User: The target is a transglycosylase SLT domain-containing protein from Oceanospirillaceae, possibly just one domain of it. How does this 90-residue minibinder sit on it?

Target: MGICASELRQWVIKPTLKRLGVYSKAAENLLLATAAQESGLGSHLKPAGQRALGIYQIHSLAHRHIWDDYLALHSDMASLVRGLASQHDFLTQPHAELATNLSYATAIAWFMYARNENFSLPKSNDIEAMAVLWKRFYHPKSKSSTKDFCKNFEHYVIAEEVAA

Starting binder: HVTIVESYVLVMNVLDHFEKSAAEVVRNRGDASDEELVEKLVEIYKGPIEAILKANPDINRERFLRDVRYAAIPVVKDAAARHAAEAANN

Co-folded model of the target and the binder:
Amino acid sequence: MGICASELRQWVIKPTLKRLGVYSKAAENLLLATAAQESGLGSHLKPAGQRALGIYQIHSLAHRHIWDDYLALHSDMASLVRGLASQHDFLTQPHAELATNLSYATAIAWFMYARNENFSLPKSNDIEAMAVLWKRFYHPKSKSSTKDFCKNFEHYVIAEEVAA
Amino acid sequence: HVTIVESYVLVMNVLDHFEKSAAEVVRNRGDASDEELVEKLVEIYKGPIEAILKANPDINRERFLRDVRYAAIPVVKDAAARHAAEAANN
């Protein structure tokens, strides 16, 4: 059983994106769909894996690149993101926040998209376009298709929200 | 020109090669450290690594190799954990 989609939306994704100054419904849906695709909102995490962490399944190398190549060049945004981190020894366990801090992980997942020069958000209800962005910018080597992405959004997000 | 996502994918392609030999280098590790096992994998697959670098002259060679080495440590650690689990079950 994974995280409830409506609670992830309300308590984690929306507040995080607002704190970063980048909130839109499209950004919210993209990140929620990404978490649904990558881990079923936490329902199928790989417990032994060291390569990709948390509900967004962010690889440690990509996490390092976001800091080194993007946030290092955007000091105001870097300060906001660092302020989301809760661990006191970030340098010795730099990737643990991705597994333990949903707000921090959400910010890094946003920059997996936003670091790319040709990235732009589609309409907030265009999940097929979001699937294309996911396959292009987030997880190009995934064996899952853009159709799988859309099905996971329907299953973990839409079905849960209709039942509420 | 090579984008940041394309560069990342090329590193991951090298790791796919490393996965094919990770169990073997772990089984034969003796006293070698994780870093020494990564160096063995880099040497085993130096051909494919050089082919990638020659095909992509815009990639910074020193950085690419650093990224490969960095990203390979989890590959070795995961293979070592699997090896230890197999030994414990026997």

Expert: Every structure and outcome here reflects a computed view of the interface, with nothing measured in a lab.

The binder uses helices 1 and 3. On helix 1, I4 rests against target R115, V5 against target F137 and P140, and Y8 against target H59, L61 and A62. Binder V9, M12, N13 and D16 gather around target K141, and E19 pairs with target R51.

On helix 3, R63 reaches target H65 and D69, while P74 lies against target Q50 and R51. Binder D67, Y70 and A71 join V11 from helix 1 around target L61.

User: What does P74→D do to the binder, replacing that proline beside target Q50 and R51?

Expert: It is predicted to weaken binding greatly. The aspartate hydrogen-bonds to target S60 and forms a salt bridge with target R64, but binder D67 and Y70 come off target L61. The new polar bonds probably cannot repay the disturbed packing.

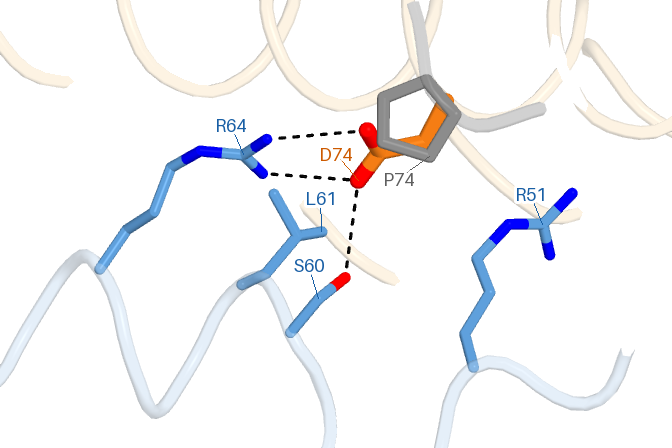
P74→D near target R51, S60, L61 and R64, with the old binder laid onto the new pose (old side chain gray, new orange, target blue). In every panel, a dashed line is a polar contact in that particular model; the text follows the consensus of the predictions, so the two can differ.

User: And E19→D, shortening the acid that pairs with target R51?

Expert: Computed binding goes up, and this mutant becomes the parent sequence. D19 makes the same salt bridge, so the contacts alone don't explain the gain. A shorter side chain may give up less freedom when it pairs.

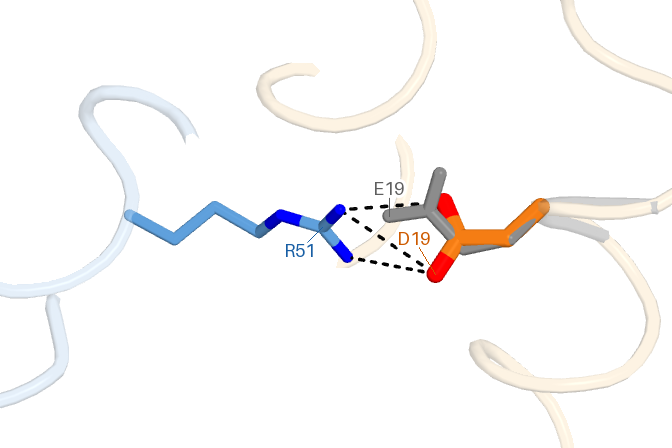
E19→D beside target R51.

User: In that parent, M12 on helix 1 touches target H59, L61 and K141. What about M12→Y?

Expert: Predicted binding is far weaker, and the binder cannot be placed reliably on the target. A rigid, bulky ring may not fit where flexible methionine does.

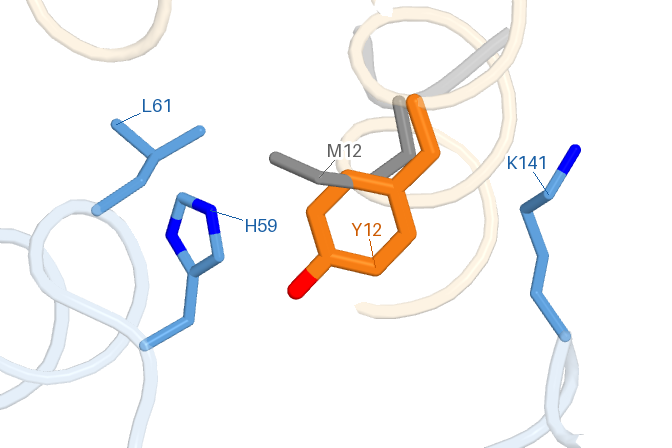
M12→Y with target H59, L61 and K141.

User: How does V5→N fare, where valine leans on target F137 and P140?

Expert: It underperforms in silico. Asparagine hydrogen-bonds to the backbone of target F137 but loses valine's packing, and binder I4 shifts from target R115 to H65. The phenylalanine and proline rings seem to prefer a nonpolar neighbor.

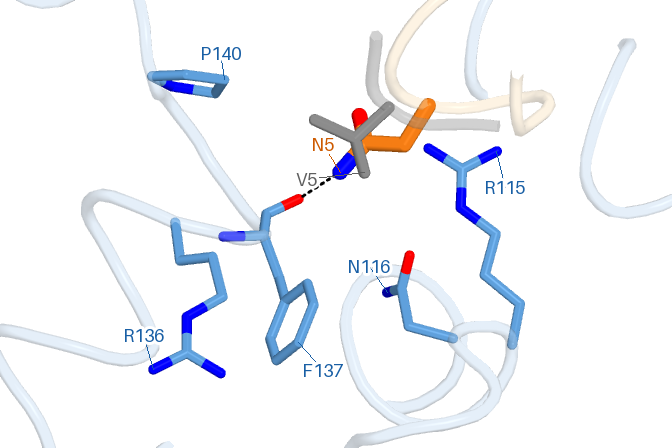
V5→N among target R115, N116, R136, F137 and P140.

User: Binder Y70 lies against target S60, L61 and R64 and hydrogen-bonds to target H95. What happens with Y70→F?

Expert: Computed binding is essentially unchanged, and the parent sequence keeps tyrosine. Phenylalanine touches all those residues without the hydrogen bond, suggesting that the hydroxyl adds little.

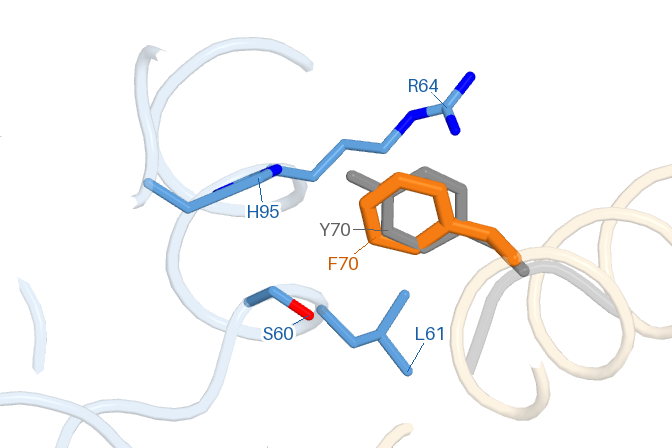
Y70→F with target S60, L61, R64 and H95.

User: What about Y8→E on helix 1, replacing the ring against target H59, L61 and A62?

Expert: The modelled interface improves greatly, so E8 joins D19 in the parent sequence. Glutamate lies along target L61, A62 and H65, hydrogen-bonds to that histidine and forms a salt bridge with target R115. Binder I4 also gains contact with target H65.

Glutamate's carbon stem likely preserves packing while its charged tip reaches partners that tyrosine leaves unused. This apparently outweighs losing the links from binder Y70 to target H95 and from binder D78 to target R51.

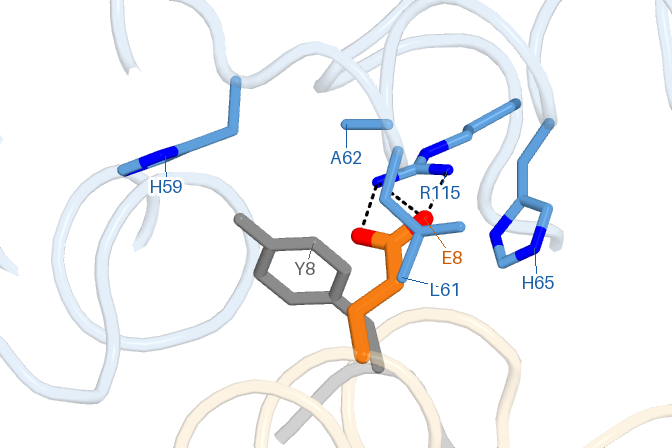
Y8→E among target H59, L61, A62, H65 and R115.

User: Binder P74 now rests only on target R51. How does P74→E compare?

Expert: Computed binding goes down. Glutamate hydrogen-bonds to target S60, and binder L15 and D78 pick up target R51, but binder Y70 leaves target S60 and L61. As with aspartate, an acid here seems to cost nearby packing.

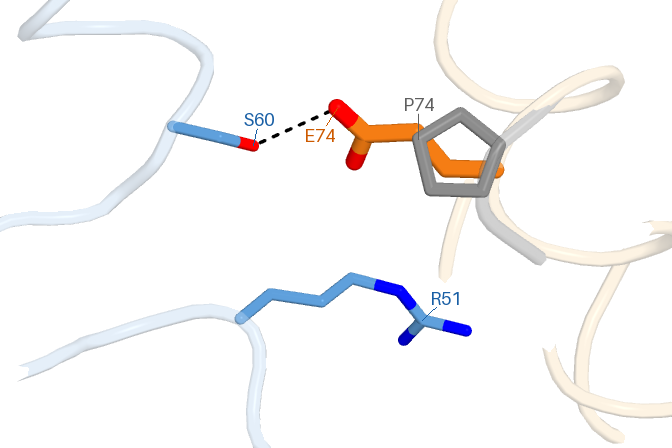
P74→E near target R51 and S60, with the old binder laid onto the new pose.

User: And Y70→E, putting an acid where the ring meets target S60, L61 and R64?

Expert: This swap is predicted to weaken binding. Glutamate touches only target R64, forming a salt bridge, and binder A71 loses target L61. Charge pairing seems a poor substitute for covering that leucine.

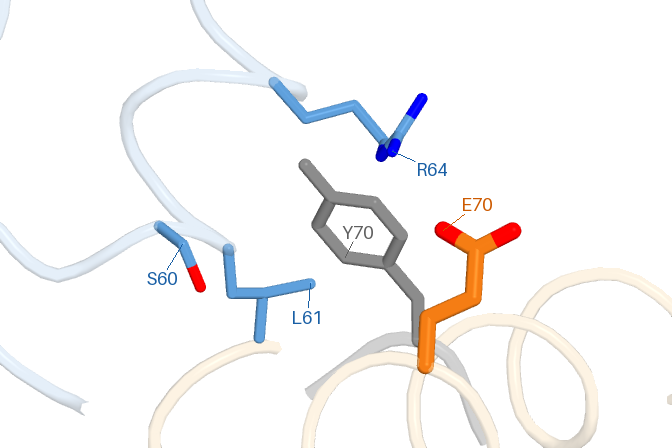
Y70→E beside target S60, L61 and R64.

User: What does Y70→N do on that same patch?

Expert: The modelled interface deteriorates. Asparagine keeps only target R64, while binder A71 loses target L61 and binder V5 loses target F137. The small, neutral amide probably cannot supply the ring's broad surface.

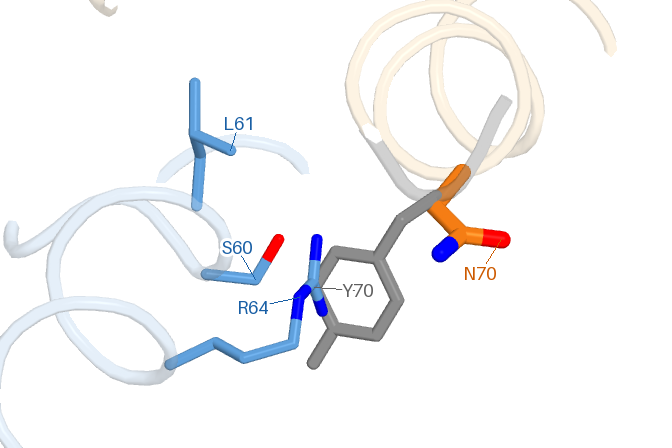
Y70→N beside target S60, L61 and R64.

User: Binder E8 contacts target L61, A62, H65 and R115. What if it is shortened by E8→D?

Expert: Predicted binding is much weaker. Aspartate retains the hydrogen bond to target H65 and the salt bridge to target R115, and binder Y70 regains target H95, yet glutamate's packing disappears. The extra methylene therefore appears important even with the charge preserved.

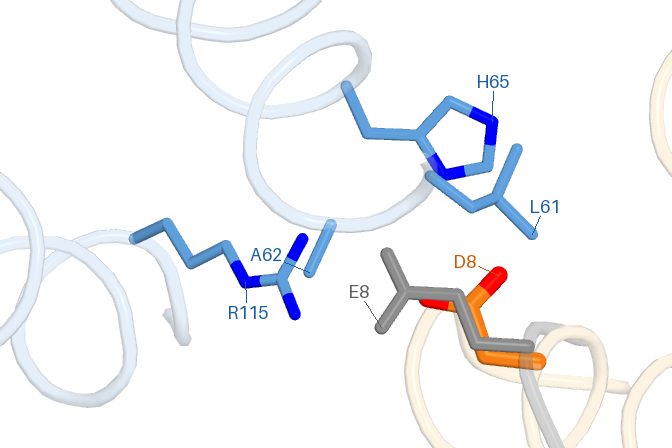
E8→D with target L61, A62, H65 and R115.

User: How about Y70→S, trading the ring on target S60, L61 and R64 for a small hydroxyl side chain?

Expert: The mutant underperforms the parent sequence in silico. Serine only grazes target R64, and binder A71 again parts from target L61. Keeping a hydroxyl apparently cannot make up for the missing ring.

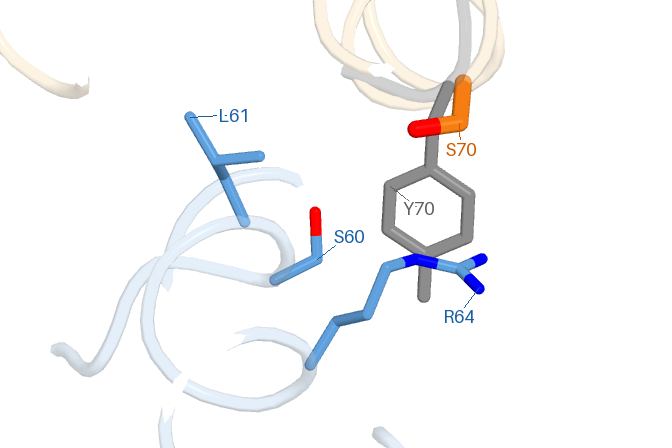
Y70→S beside target S60, L61 and R64.

User: What follows from E8→T, at the glutamate spanning target L61, A62, H65 and R115?

Expert: Computed binding goes down sharply. Threonine just brushes target L61 and H65, although binder Y70 recovers its hydrogen bond to target H95. It likely lacks both the reach and the charge for this site.

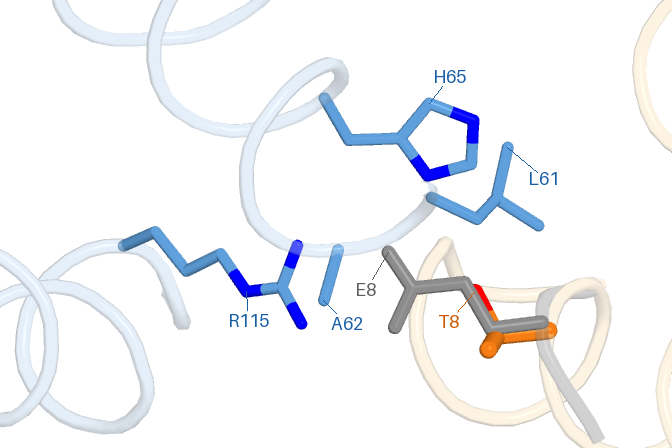
E8→T with target L61, A62, H65 and R115.

User: Binder D19 forms a salt bridge with target R51. What does D19→Q do?

Expert: Predicted binding is weaker. Glutamine makes scant contact with target R51, and binder V75 loses its hold on that arginine too. A neutral amide probably cannot replace the charge attraction.

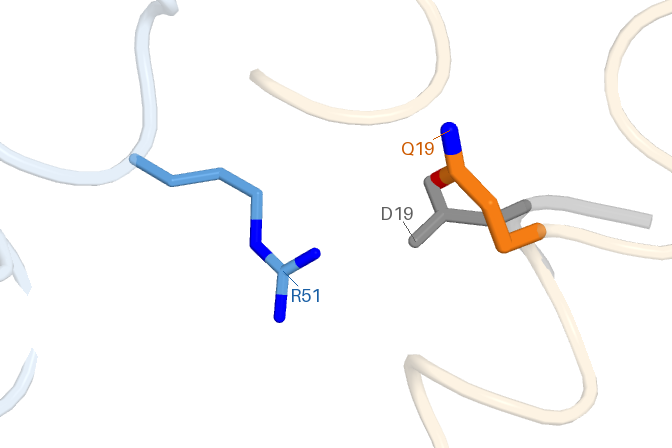
D19→Q beside target R51.

User: And H83→Q, at a helix 3 position with no lasting target contact?

Expert: The modelled interface holds about level, so histidine stays. Glutamate finds no regular partner either, as expected for a position outside the interface.

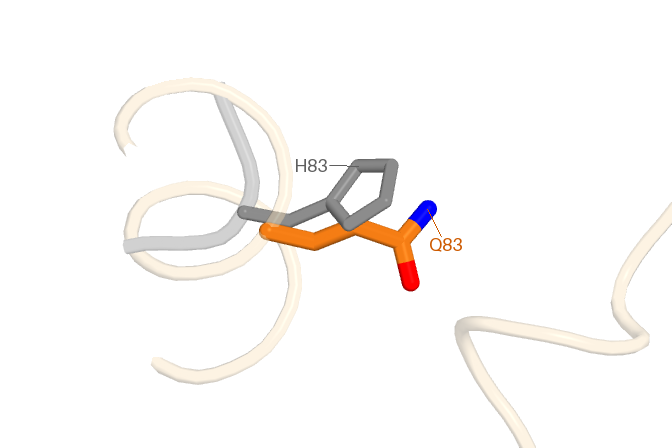
H83→Q, with no target residue near enough to draw.

User: With E8 in the parent sequence, how does Y70→F fare against target S60, L61 and R64?

Expert: Predicted binding is about the same, and tyrosine is retained. Phenylalanine covers the same residues, which again points to the ring as the useful part.

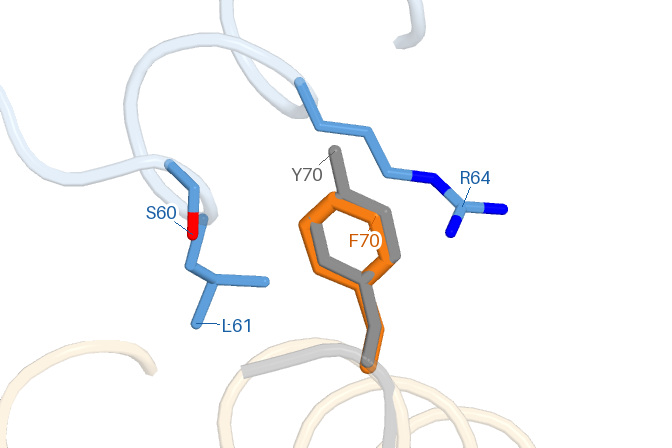
Y70→F beside target S60, L61 and R64.

User: What about D19→A, at the acid paired with target R51?

Expert: The swap is predicted to weaken binding. Alanine makes no persistent target contact. Together with glutamine, it suggests that this position contributes through its negative charge.

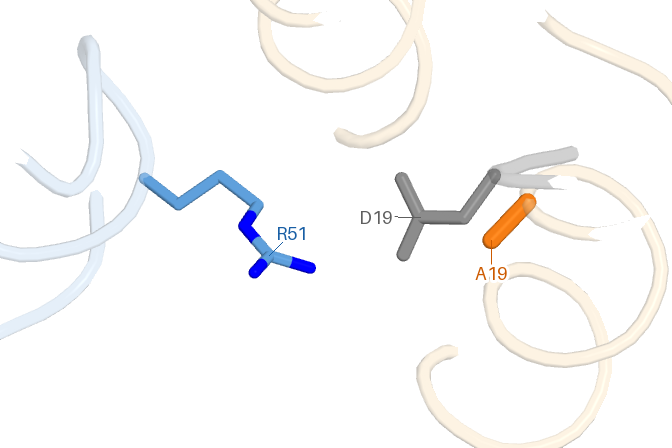
D19→A beside target R51.

User: And E8→K, reversing the charge next to target L61, A62, H65 and R115?

Expert: The modelled interface deteriorates severely, and no dependable binding arrangement emerges. Repulsion between lysine and target R115 is a plausible cause, though there are no reliable contacts to confirm it.

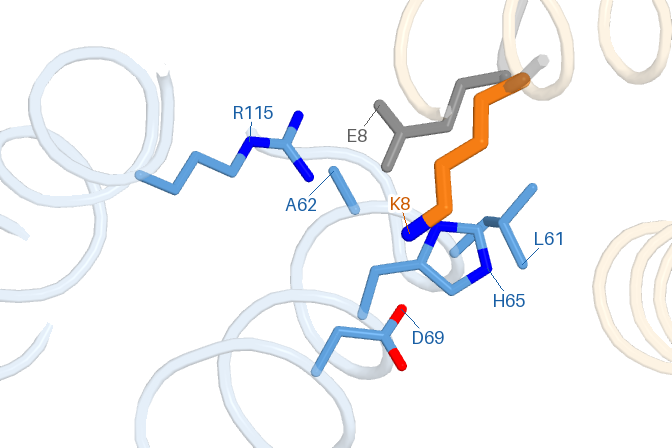
E8→K laid onto the earlier design's pose, near target L61, A62, H65, D69 and R115.

User: Which design comes out best?

Expert: The one carrying E19→D and Y8→E. It far outperforms the starting design in silico, and its interface is predicted with confidence.

Final binder: HVTIVESEVLVMNVLDHFDKSAAEVVRNRGDASDEELVEKLVEIYKGPIEAILKANPDINRERFLRDVRYAAIPVVKDAAARHAAEAANN

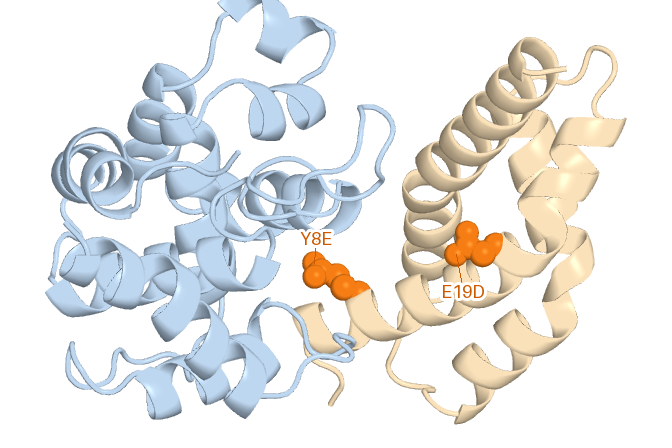
The whole final complex, target pale blue and binder pale orange, with the changed side chains E8 and D19 as orange spheres.

User: What does this target want from a binder?

Expert: The predictions favor packing around target L61, flanked by well-placed acids. On binder helix 1, position 8 does best with glutamate, which both packs and reaches target H65 and R115. Tyrosine, aspartate, threonine and lysine all fall far behind. Position 19 favors an acid facing target R51, with aspartate ahead of glutamate. Nonpolar valine is preferred to asparagine at position 5, and flexible methionine to tyrosine at 12.

On binder helix 3, position 70 favors an aromatic ring, tyrosine or phenylalanine, over smaller polar side chains, while position 83 accepts histidine or glutamine. The predictions argue against replacing P74 with an acid and, more broadly, against gaining a hydrogen bond or salt bridge at the cost of uncovering target L61.